Scientist: The target is a DUF1048 domain-containing protein from Weissella.

Target sequence: MARGIIDRVIGLEEKETWRIMTARVEKLPADYQQDFKVLKKYLFTVGPSDWASQKFIFENLIDLLEELAAEKRLVTDVAGKDVAAFLDDLIASGDSGKSWEHKYRERLNRKIKSGDKK

Starting binder: ELLRILRGLSGEEAAFFAYAPEGMSPEQKRILARLLRRYFGALRRRRRSSDAERRERMRRALVLLLILLRRNPKEPGFEELLERILRRYLRR

Structure prediction before any mutation:
Amino acid sequence: MARGIIDRVIGLEEKETWRIMTARVEKLPADYQQDFKVLKKYLFTVGPSDWASQKFIFENLIDLLEELAAEKRLVTDVAGKDVAAFLDDLIASGDSGKSWEHKYRERLNRKIKSGDKK
Amino acid sequence: ELLRILRGLSGEEAAFFAYAPEGMSPEQKRILARLLRRYFGALRRRRRSSDAERRERMRRALVLLLILLRRNPKEPGFEELLERILRRYLRR
Repeated sequence: MARGIIDRVIGLEEKETWRIMTARVEKLPADYQQDFKVLKKYLFTVGPSDWASQKFIFENLIDLLEELAAEKRLVTDVAGKDVAAFLDDLIASGDSGKSWEHKYRERLNRKIKSGDKK
Repeated sequence: ELLRILRGLSGEEAAFFAYAPEGMSPEQKRILARLLRRYFGALRRRRRSSDAERRERMRRALVLLLILLRRNPKEPGFEELLERILRRYLRR
């Protein structure tokens, strides 16, 4: 569903940028390509649907995967055991900066009131 | 100097940097301070750049650094990995 939104809403430059970004993943060892596939599914399912947020999130993810591959480290080595929580933080960071304050306030309020670590 | 860097970034990203120290251990804060101090000149140049893409790369680097520091504080060689990530962003 999120993949269809990208194809239908964004222009030719955005589609070309996406192809260039994902082509970087194709140059990684197979384990990291599989990691990207799994992480991408989560991010498209849970994360934002606007191009600017998606571009920011995936640029960071791909940069991270390239560094992990160069160091021969697992995603869990840096993200911890709760990889979904890492991805939630990455999603929260994907706003162009102005709505980050809103997301920060919401996370703070949930953390205090629920006692649940997310 | 660290406080000056944070205040200099406050206009667009103030809430993010106010959030970032929250919930970090003393060790995580020390790692953050070392990295920010070591790269102070490059960060200041990026913040002052008229090139929006360079400013955005700085933002991405800081965001990723903070997320990673919050999620995995203690792996061997972790600070060196973070430094390499930061340098990659700052070379552009």

Colleague: All the structures and binding changes here are computed predictions, not experimental observations.

Scientist: What does R88K do, in the binder's fifth helix?

Colleague: It scores level with the starting design, which remains the running best. Arg88 forms salt bridges with the target's Glu66 and Glu67 but lies near its positive Arg24. Lysine keeps only the Glu66 bridge, so the lost attraction and the relieved repulsion may cancel.

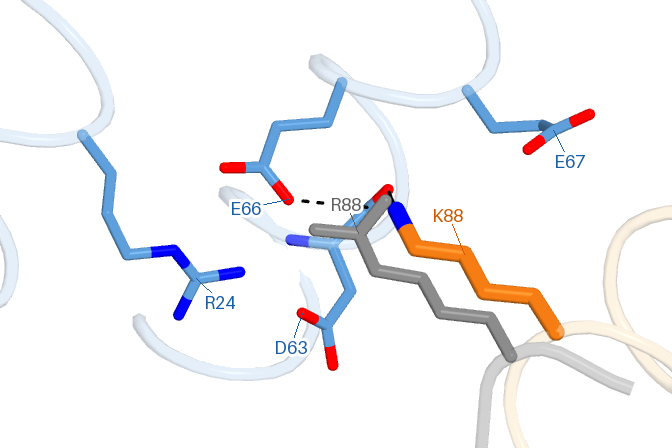
R88K, with the old side chain gray, the new one orange, and target Arg24, Asp63, Glu66 and Glu67 blue. Only one of the repeated predictions is pictured each time, with dashes for its possible hydrogen bonds; the text follows the consensus of the predictions, so the two can differ.

Scientist: And L81F, on the same helix?

Colleague: That mutant is expected to be a stronger binder and becomes the running best. Leu81 touches only the target's Val78, whereas phenylalanine also reaches Leu64, Glu67, Leu68, Glu71 and Arg73. The larger ring probably fills a partly hydrophobic hollow that leucine leaves open.

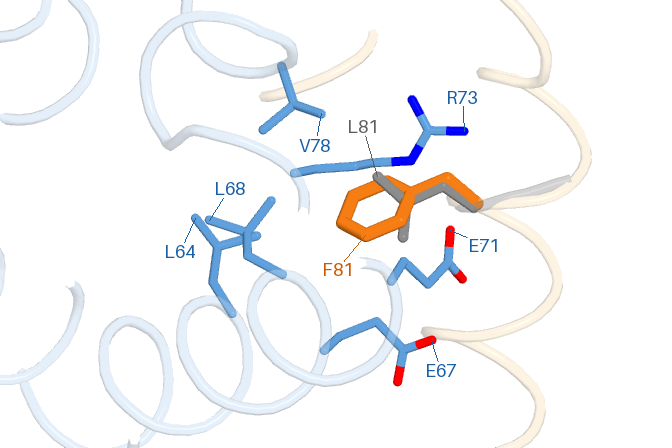
L81F among target Leu64, Glu67, Leu68, Glu71, Arg73 and Val78.

Scientist: How about I67Y, in the fourth helix?

Colleague: The predicted effect is strongly negative, so Ile67 stays. It nestles against the target's Phe86, Asp89 and Leu90, a largely nonpolar patch. Tyrosine may be too long or too polar there, though the mutant cannot be placed reliably enough to tell.

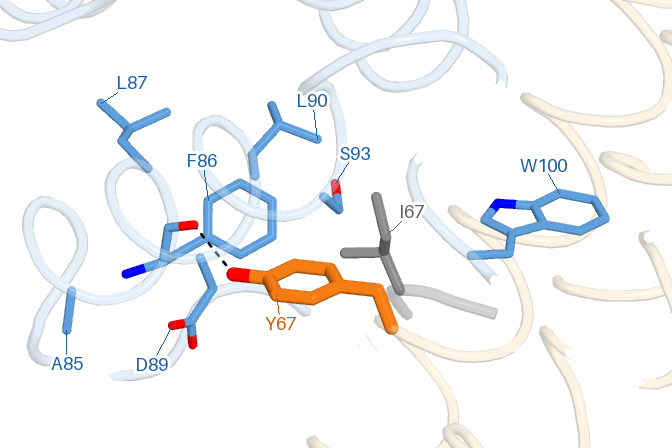
I67Y with target residues including Phe86, Asp89, Leu90 and Trp100.

Scientist: What happens with R60N+L64E+F81W, across the fourth and fifth helices?

Colleague: It scores far below the running best and is dropped. Binder Arg60 pairs with the target's Glu59 and Asp63, binder Leu64 rests on the target's Leu64 and Phe86, and binder Phe81 occupies its hollow. The mutant has no dependable bound structure. Lost salt bridges, a charge in a greasy patch or an oversized ring could each be responsible.

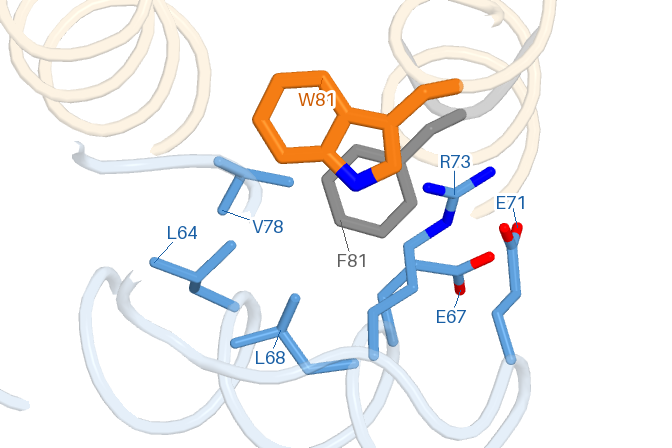
F81W laid onto the earlier design's pose, near target Leu64, Leu68 and Val78.

Scientist: And E56D+E75R+R84Y?

Colleague: This is predicted to impair binding severely, and none of it is kept. In the running best, Glu56 touches target Phe56, the loop's Glu75 pairs with target Arg73, and Arg84 pairs with target Glu71. Reversing one charge and removing another could undo those pairings, but the new contacts are too uncertain to assign blame.

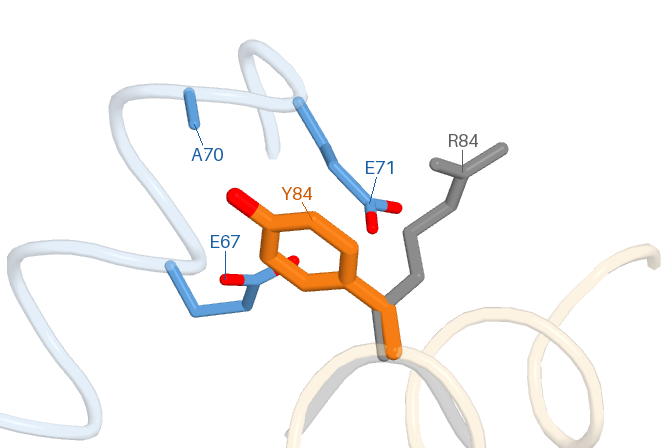
R84Y laid onto the earlier design's pose, beside target Glu67, Ala70 and Glu71.

Scientist: What about F81L+R84A, both in the fifth helix?

Colleague: It underperforms in silico, so the running best stands. Leu81 retains only the target's Glu71 and Val78 from the ring's contacts. Ala84 touches target Glu67 but cannot replace the salt bridge to Glu71. That fits the earlier gain from phenylalanine, although alanine's share is unclear.

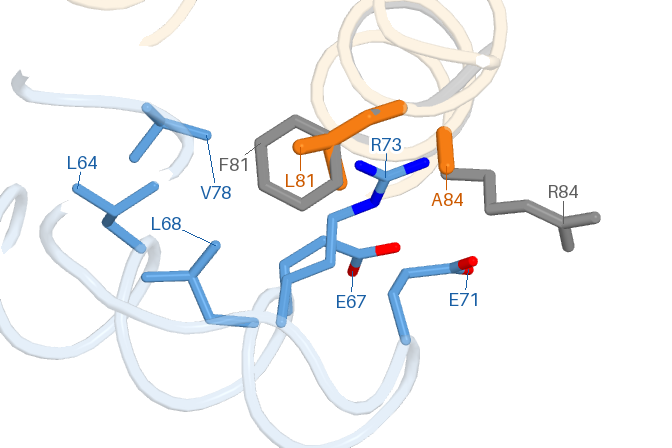
F81L+R84A with target residues including Glu67, Glu71 and Val78.

Scientist: How does V63L fare, in the fourth helix?

Colleague: It is expected to be a weaker binder and is set aside. Val63 leans on the target's Phe56, while leucine meets Ser93 instead. Trading an aromatic neighbor for a small polar one plausibly gives a nonpolar side chain poorer packing.

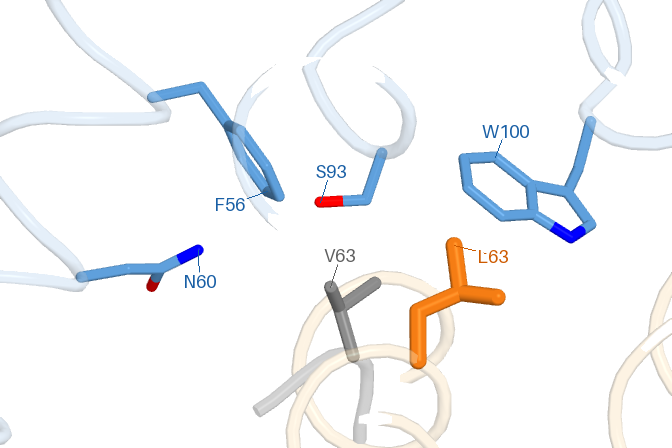
V63L near target Phe56, Asn60, Ser93 and Trp100.

Scientist: And Y89I+R92Q, near the binder's C-terminus?

Colleague: The predicted effect is positive, making this the running best. Tyr89 has no stable contact by this stage, whereas isoleucine lies against target Asp63. Binder Arg88 also reaches Asp63 and moves clear of target Arg24, while binder Arg60 and Leu64 engage target Asn60. Position 92 has no lasting partner either way, so isoleucine seems the likelier contributor, though it is not tested alone.

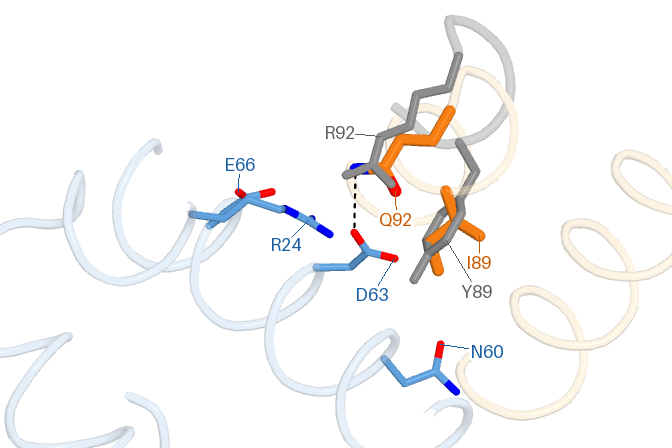
Y89I+R92Q with target Arg24, Asn60, Asp63 and Glu66.

Scientist: What comes of R37E+R71N, in the third and fourth helices?

Colleague: The pair scores below the running best and is discarded. Arg71 lies along the target's Ala79 and Ala85, but the shorter asparagine only grazes that area. Position 37 makes no sustained contact with either charge. The cost could come from lost packing, the charge reversal or both.

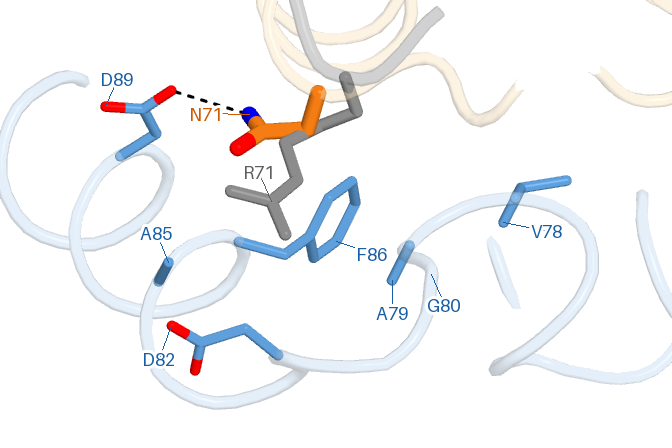
R71N near target Ala79, Ala85, Phe86 and Asp89.

Scientist: And L82M, in the fifth helix?

Colleague: It is predicted to impair binding, so Leu82 stays. Neither side chain consistently touches the target, and the contacts don't explain the result.

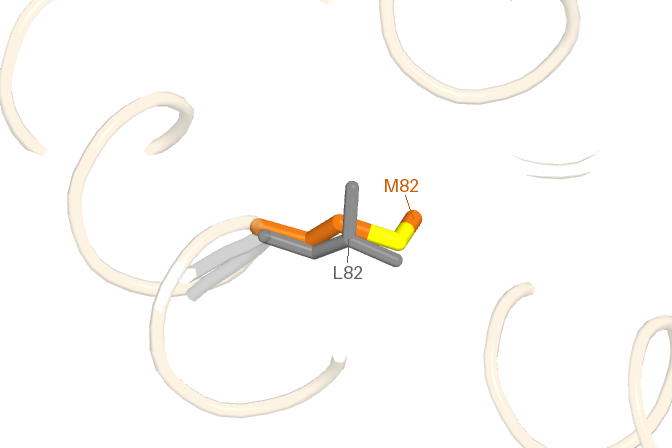
L82M, with no target residue near enough to draw.

Scientist: What about E13Q+P21I+V63S, in the second and fourth helices?

Colleague: This mutant outperforms the running best in silico and replaces it. Ser63 keeps valine's contact with target Phe56 and gives up one with Ser93. Binder Phe16 now reaches that serine, binder Leu68 meets target Leu64, and binder Arg70 forms a salt bridge with target Asp89. Positions 13 and 21 have no regular partners before or after. Replacing proline may steady the second helix, but the edits cannot be credited separately.

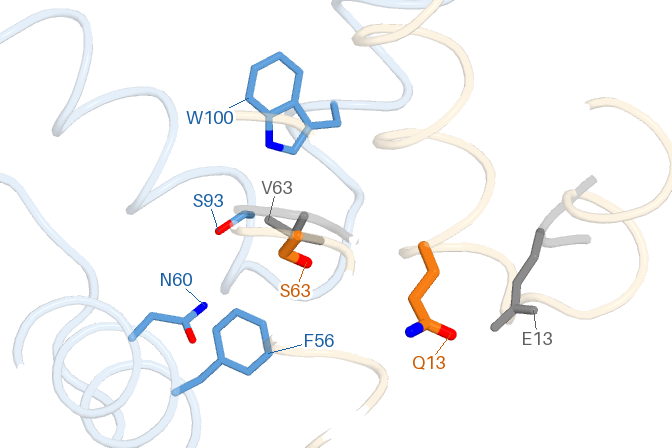
V63S+E13Q with target Phe56, Asn60, Ser93 and Trp100.

Scientist: How does R46F+I85L do, in the third and fifth helices?

Colleague: It is predicted to improve binding, and both edits carry forward. Leu85 keeps isoleucine's contacts with the target's Leu64 and Glu67 and adds Asp63, perhaps because branching farther from the backbone fits better. Elsewhere, binder Glu53 pairs with target Lys55, and binder Leu64 meets target Phe86. Position 46 holds no contact in either form, though an indirect contribution is possible.

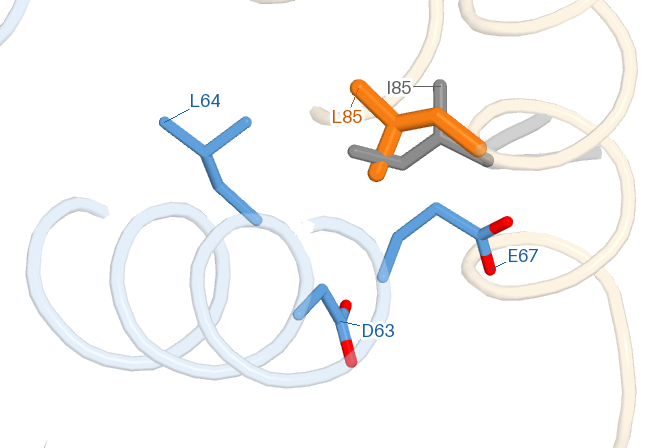
I85L beside target Asp63, Leu64 and Glu67.

Scientist: And E12Q+G23Q+E53S, in the second and fourth helices?

Colleague: The predicted effect is negative, leaving the running best unchanged. Glu12 and Gly23 only brush the target's Ser96 and Arg107, respectively, while Glu53 pairs with target Lys55 despite the nearby acidic Glu59. None of the replacements holds a contact. The missing salt bridge may matter, but it is not isolated here.

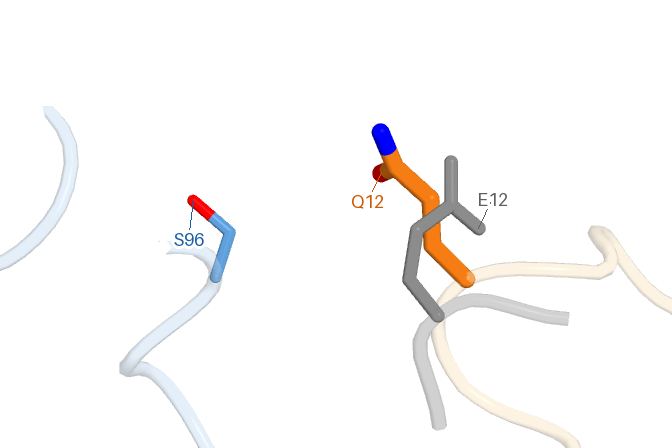
E12Q with target Ser96.

Scientist: What does L68Y+E75D do, in the fourth helix and the following loop?

Colleague: It is expected to be a much weaker binder and is not adopted. Leu68 sits against the target's Val78, Ala79 and Phe86, and tyrosine keeps only Val78. Asp75 loses glutamate's salt bridge to target Arg73, and binder Leu64 comes off target Phe86. A bulky polar ring may disrupt this hydrophobic patch, though this mutant alone cannot separate the edits.

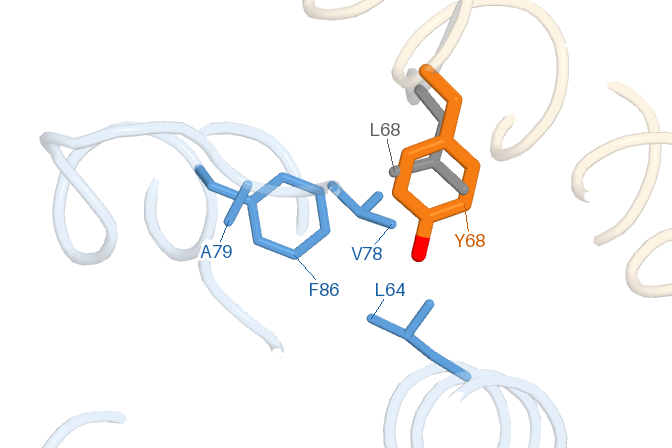
L68Y among target Leu64, Val78, Ala79 and Phe86.

Scientist: And E53Y+P73L, in that same helix and loop?

Colleague: It scores below the running best, so neither edit stays. Glu53's salt bridge to target Lys55 and Pro73's contact with target Val78 both disappear, and the replacements find no steady partners. Proline's rigidity may also help shape the loop.

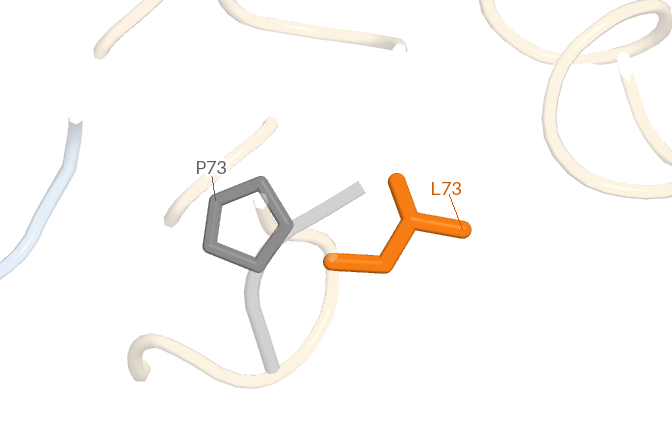
P73L, with the old binder laid onto the new pose and no target residue close enough to draw.

Scientist: What about E75D alone?

Colleague: The predicted effect is neutral, and Glu75 is retained. The shorter aspartate gives up packing against the target's Arg73 and Asp77 but preserves the Arg73 salt bridge. This points to L68Y, alone or in combination, as the source of that earlier large drop.

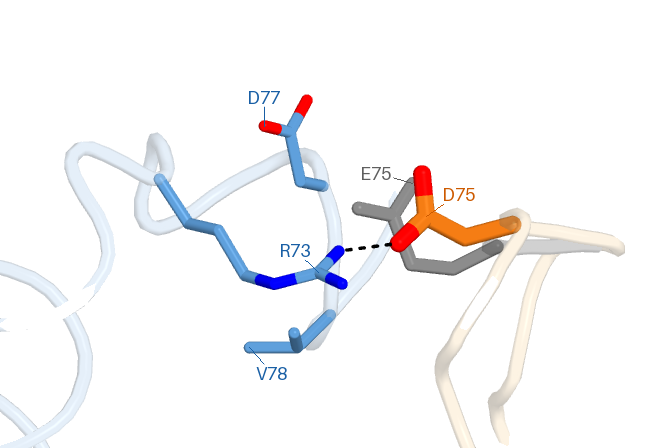
E75D beside target Arg73, Asp77 and Val78.

Scientist: And R71N alone?

Colleague: It scores about even with the running best, which keeps Arg71. Arginine now lies along the target's Ala79, Ala85 and Phe86 and forms a salt bridge with Asp89. Asparagine still touches Phe86 and hydrogen bonds to Asp89, which may compensate. That casts suspicion on R37E in the earlier pair, although the surrounding binder has since changed.

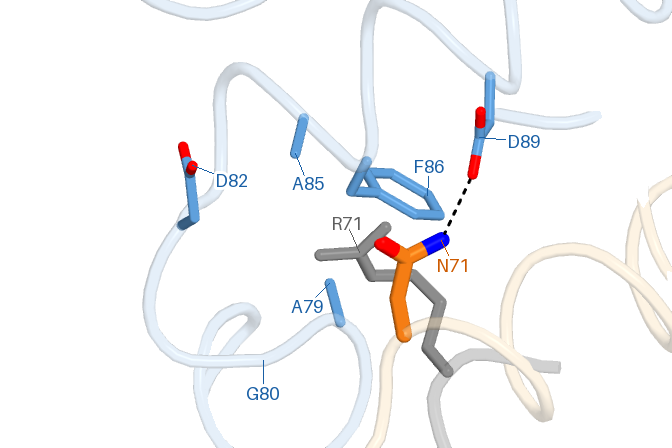
R71N with target residues including Ala79, Phe86 and Asp89.

Scientist: How does A18E+E75D+R91G fare?

Colleague: It performs much like the running best in silico and is not carried forward. Ala18, in the second helix, rests on target Tyr104, which glutamate only skims. Asp75 again keeps the bridge to target Arg73, and position 91 has no lasting contact either way. The Tyr104 contact appears to contribute little.

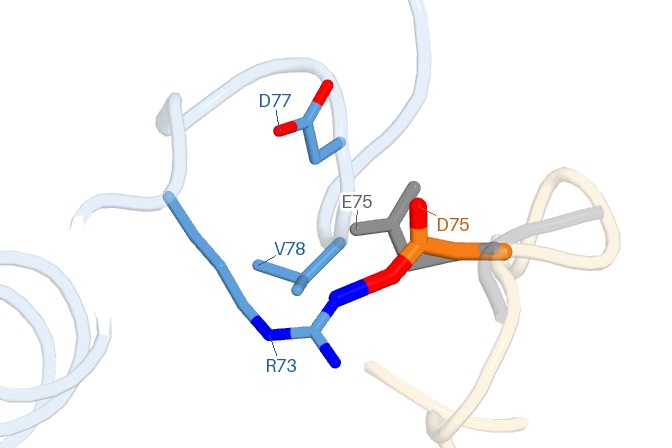
E75D near target Arg73, Asp77 and Val78.

Scientist: And Y19N+R84F, in the second and fifth helices?

Colleague: Predicted binding is about unchanged, so the running best holds. Tyr19 lies against the target's Trp100, Lys103 and Tyr104, whereas asparagine just grazes Arg107. Phe84 trades arginine's salt bridges with target Glu67 and Glu71 for faint contact. The contacts don't explain why so much can be lost at no apparent cost.

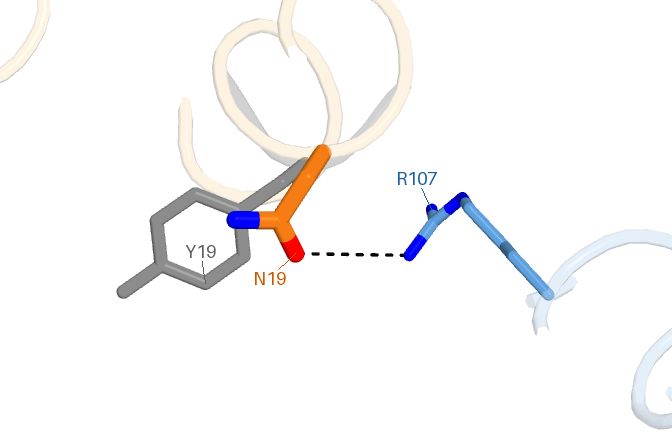
Y19N near target Arg107, with the old binder laid onto the new pose.

Scientist: Which design is best overall?

Colleague: The one carrying E13Q+P21I+R46F+V63S+L81F+I85L+Y89I+R92Q. It scores far above the start, and its interface is predicted with confidence.

Final binder: ELLRILRGLSGEQAAFFAYAIEGMSPEQKRILARLLRRYFGALRRFRRSSDAERRERMRRALSLLLILLRRNPKEPGFEEFLERLLRRILRQ

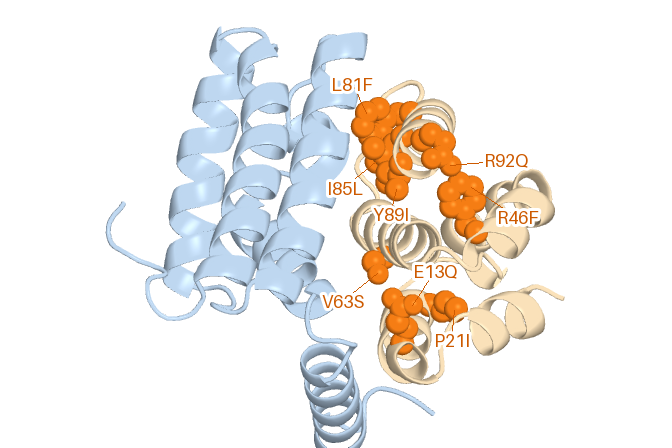
The whole final complex, with the target pale blue, the binder pale orange and side chains that differ from the start as orange spheres.

Scientist: So what does this target want from a binder?

Colleague: The predictions favor closely fitted nonpolar side chains on the binder's fourth and fifth helices. The clearest case is Phe81, in the hollow lined by the target's Leu64, Leu68 and Val78. Binder Leu64, Ile67 and Leu68 cover the patch around target Phe86. Binder Leu85 and Ile89 near target Asp63, and a small Ser63 beside target Phe56, are also favored, though each arrives with other edits.

Around that core, the favored design matches charges: binder Arg60 and Arg88 face the target's acidic stretch from Glu59 to Glu67, binder Glu53 meets target Lys55, and either acid at position 75 pairs with target Arg73. There is some latitude at binder positions 18, 19, 71, 84 and 88.

The predictions argue against tyrosine at binder position 67 and probably 68, leucine at 63 or 81, and methionine at 82. They also disfavor combinations that strip away charge pairs while putting an acid at position 64 or a positive charge at position 75.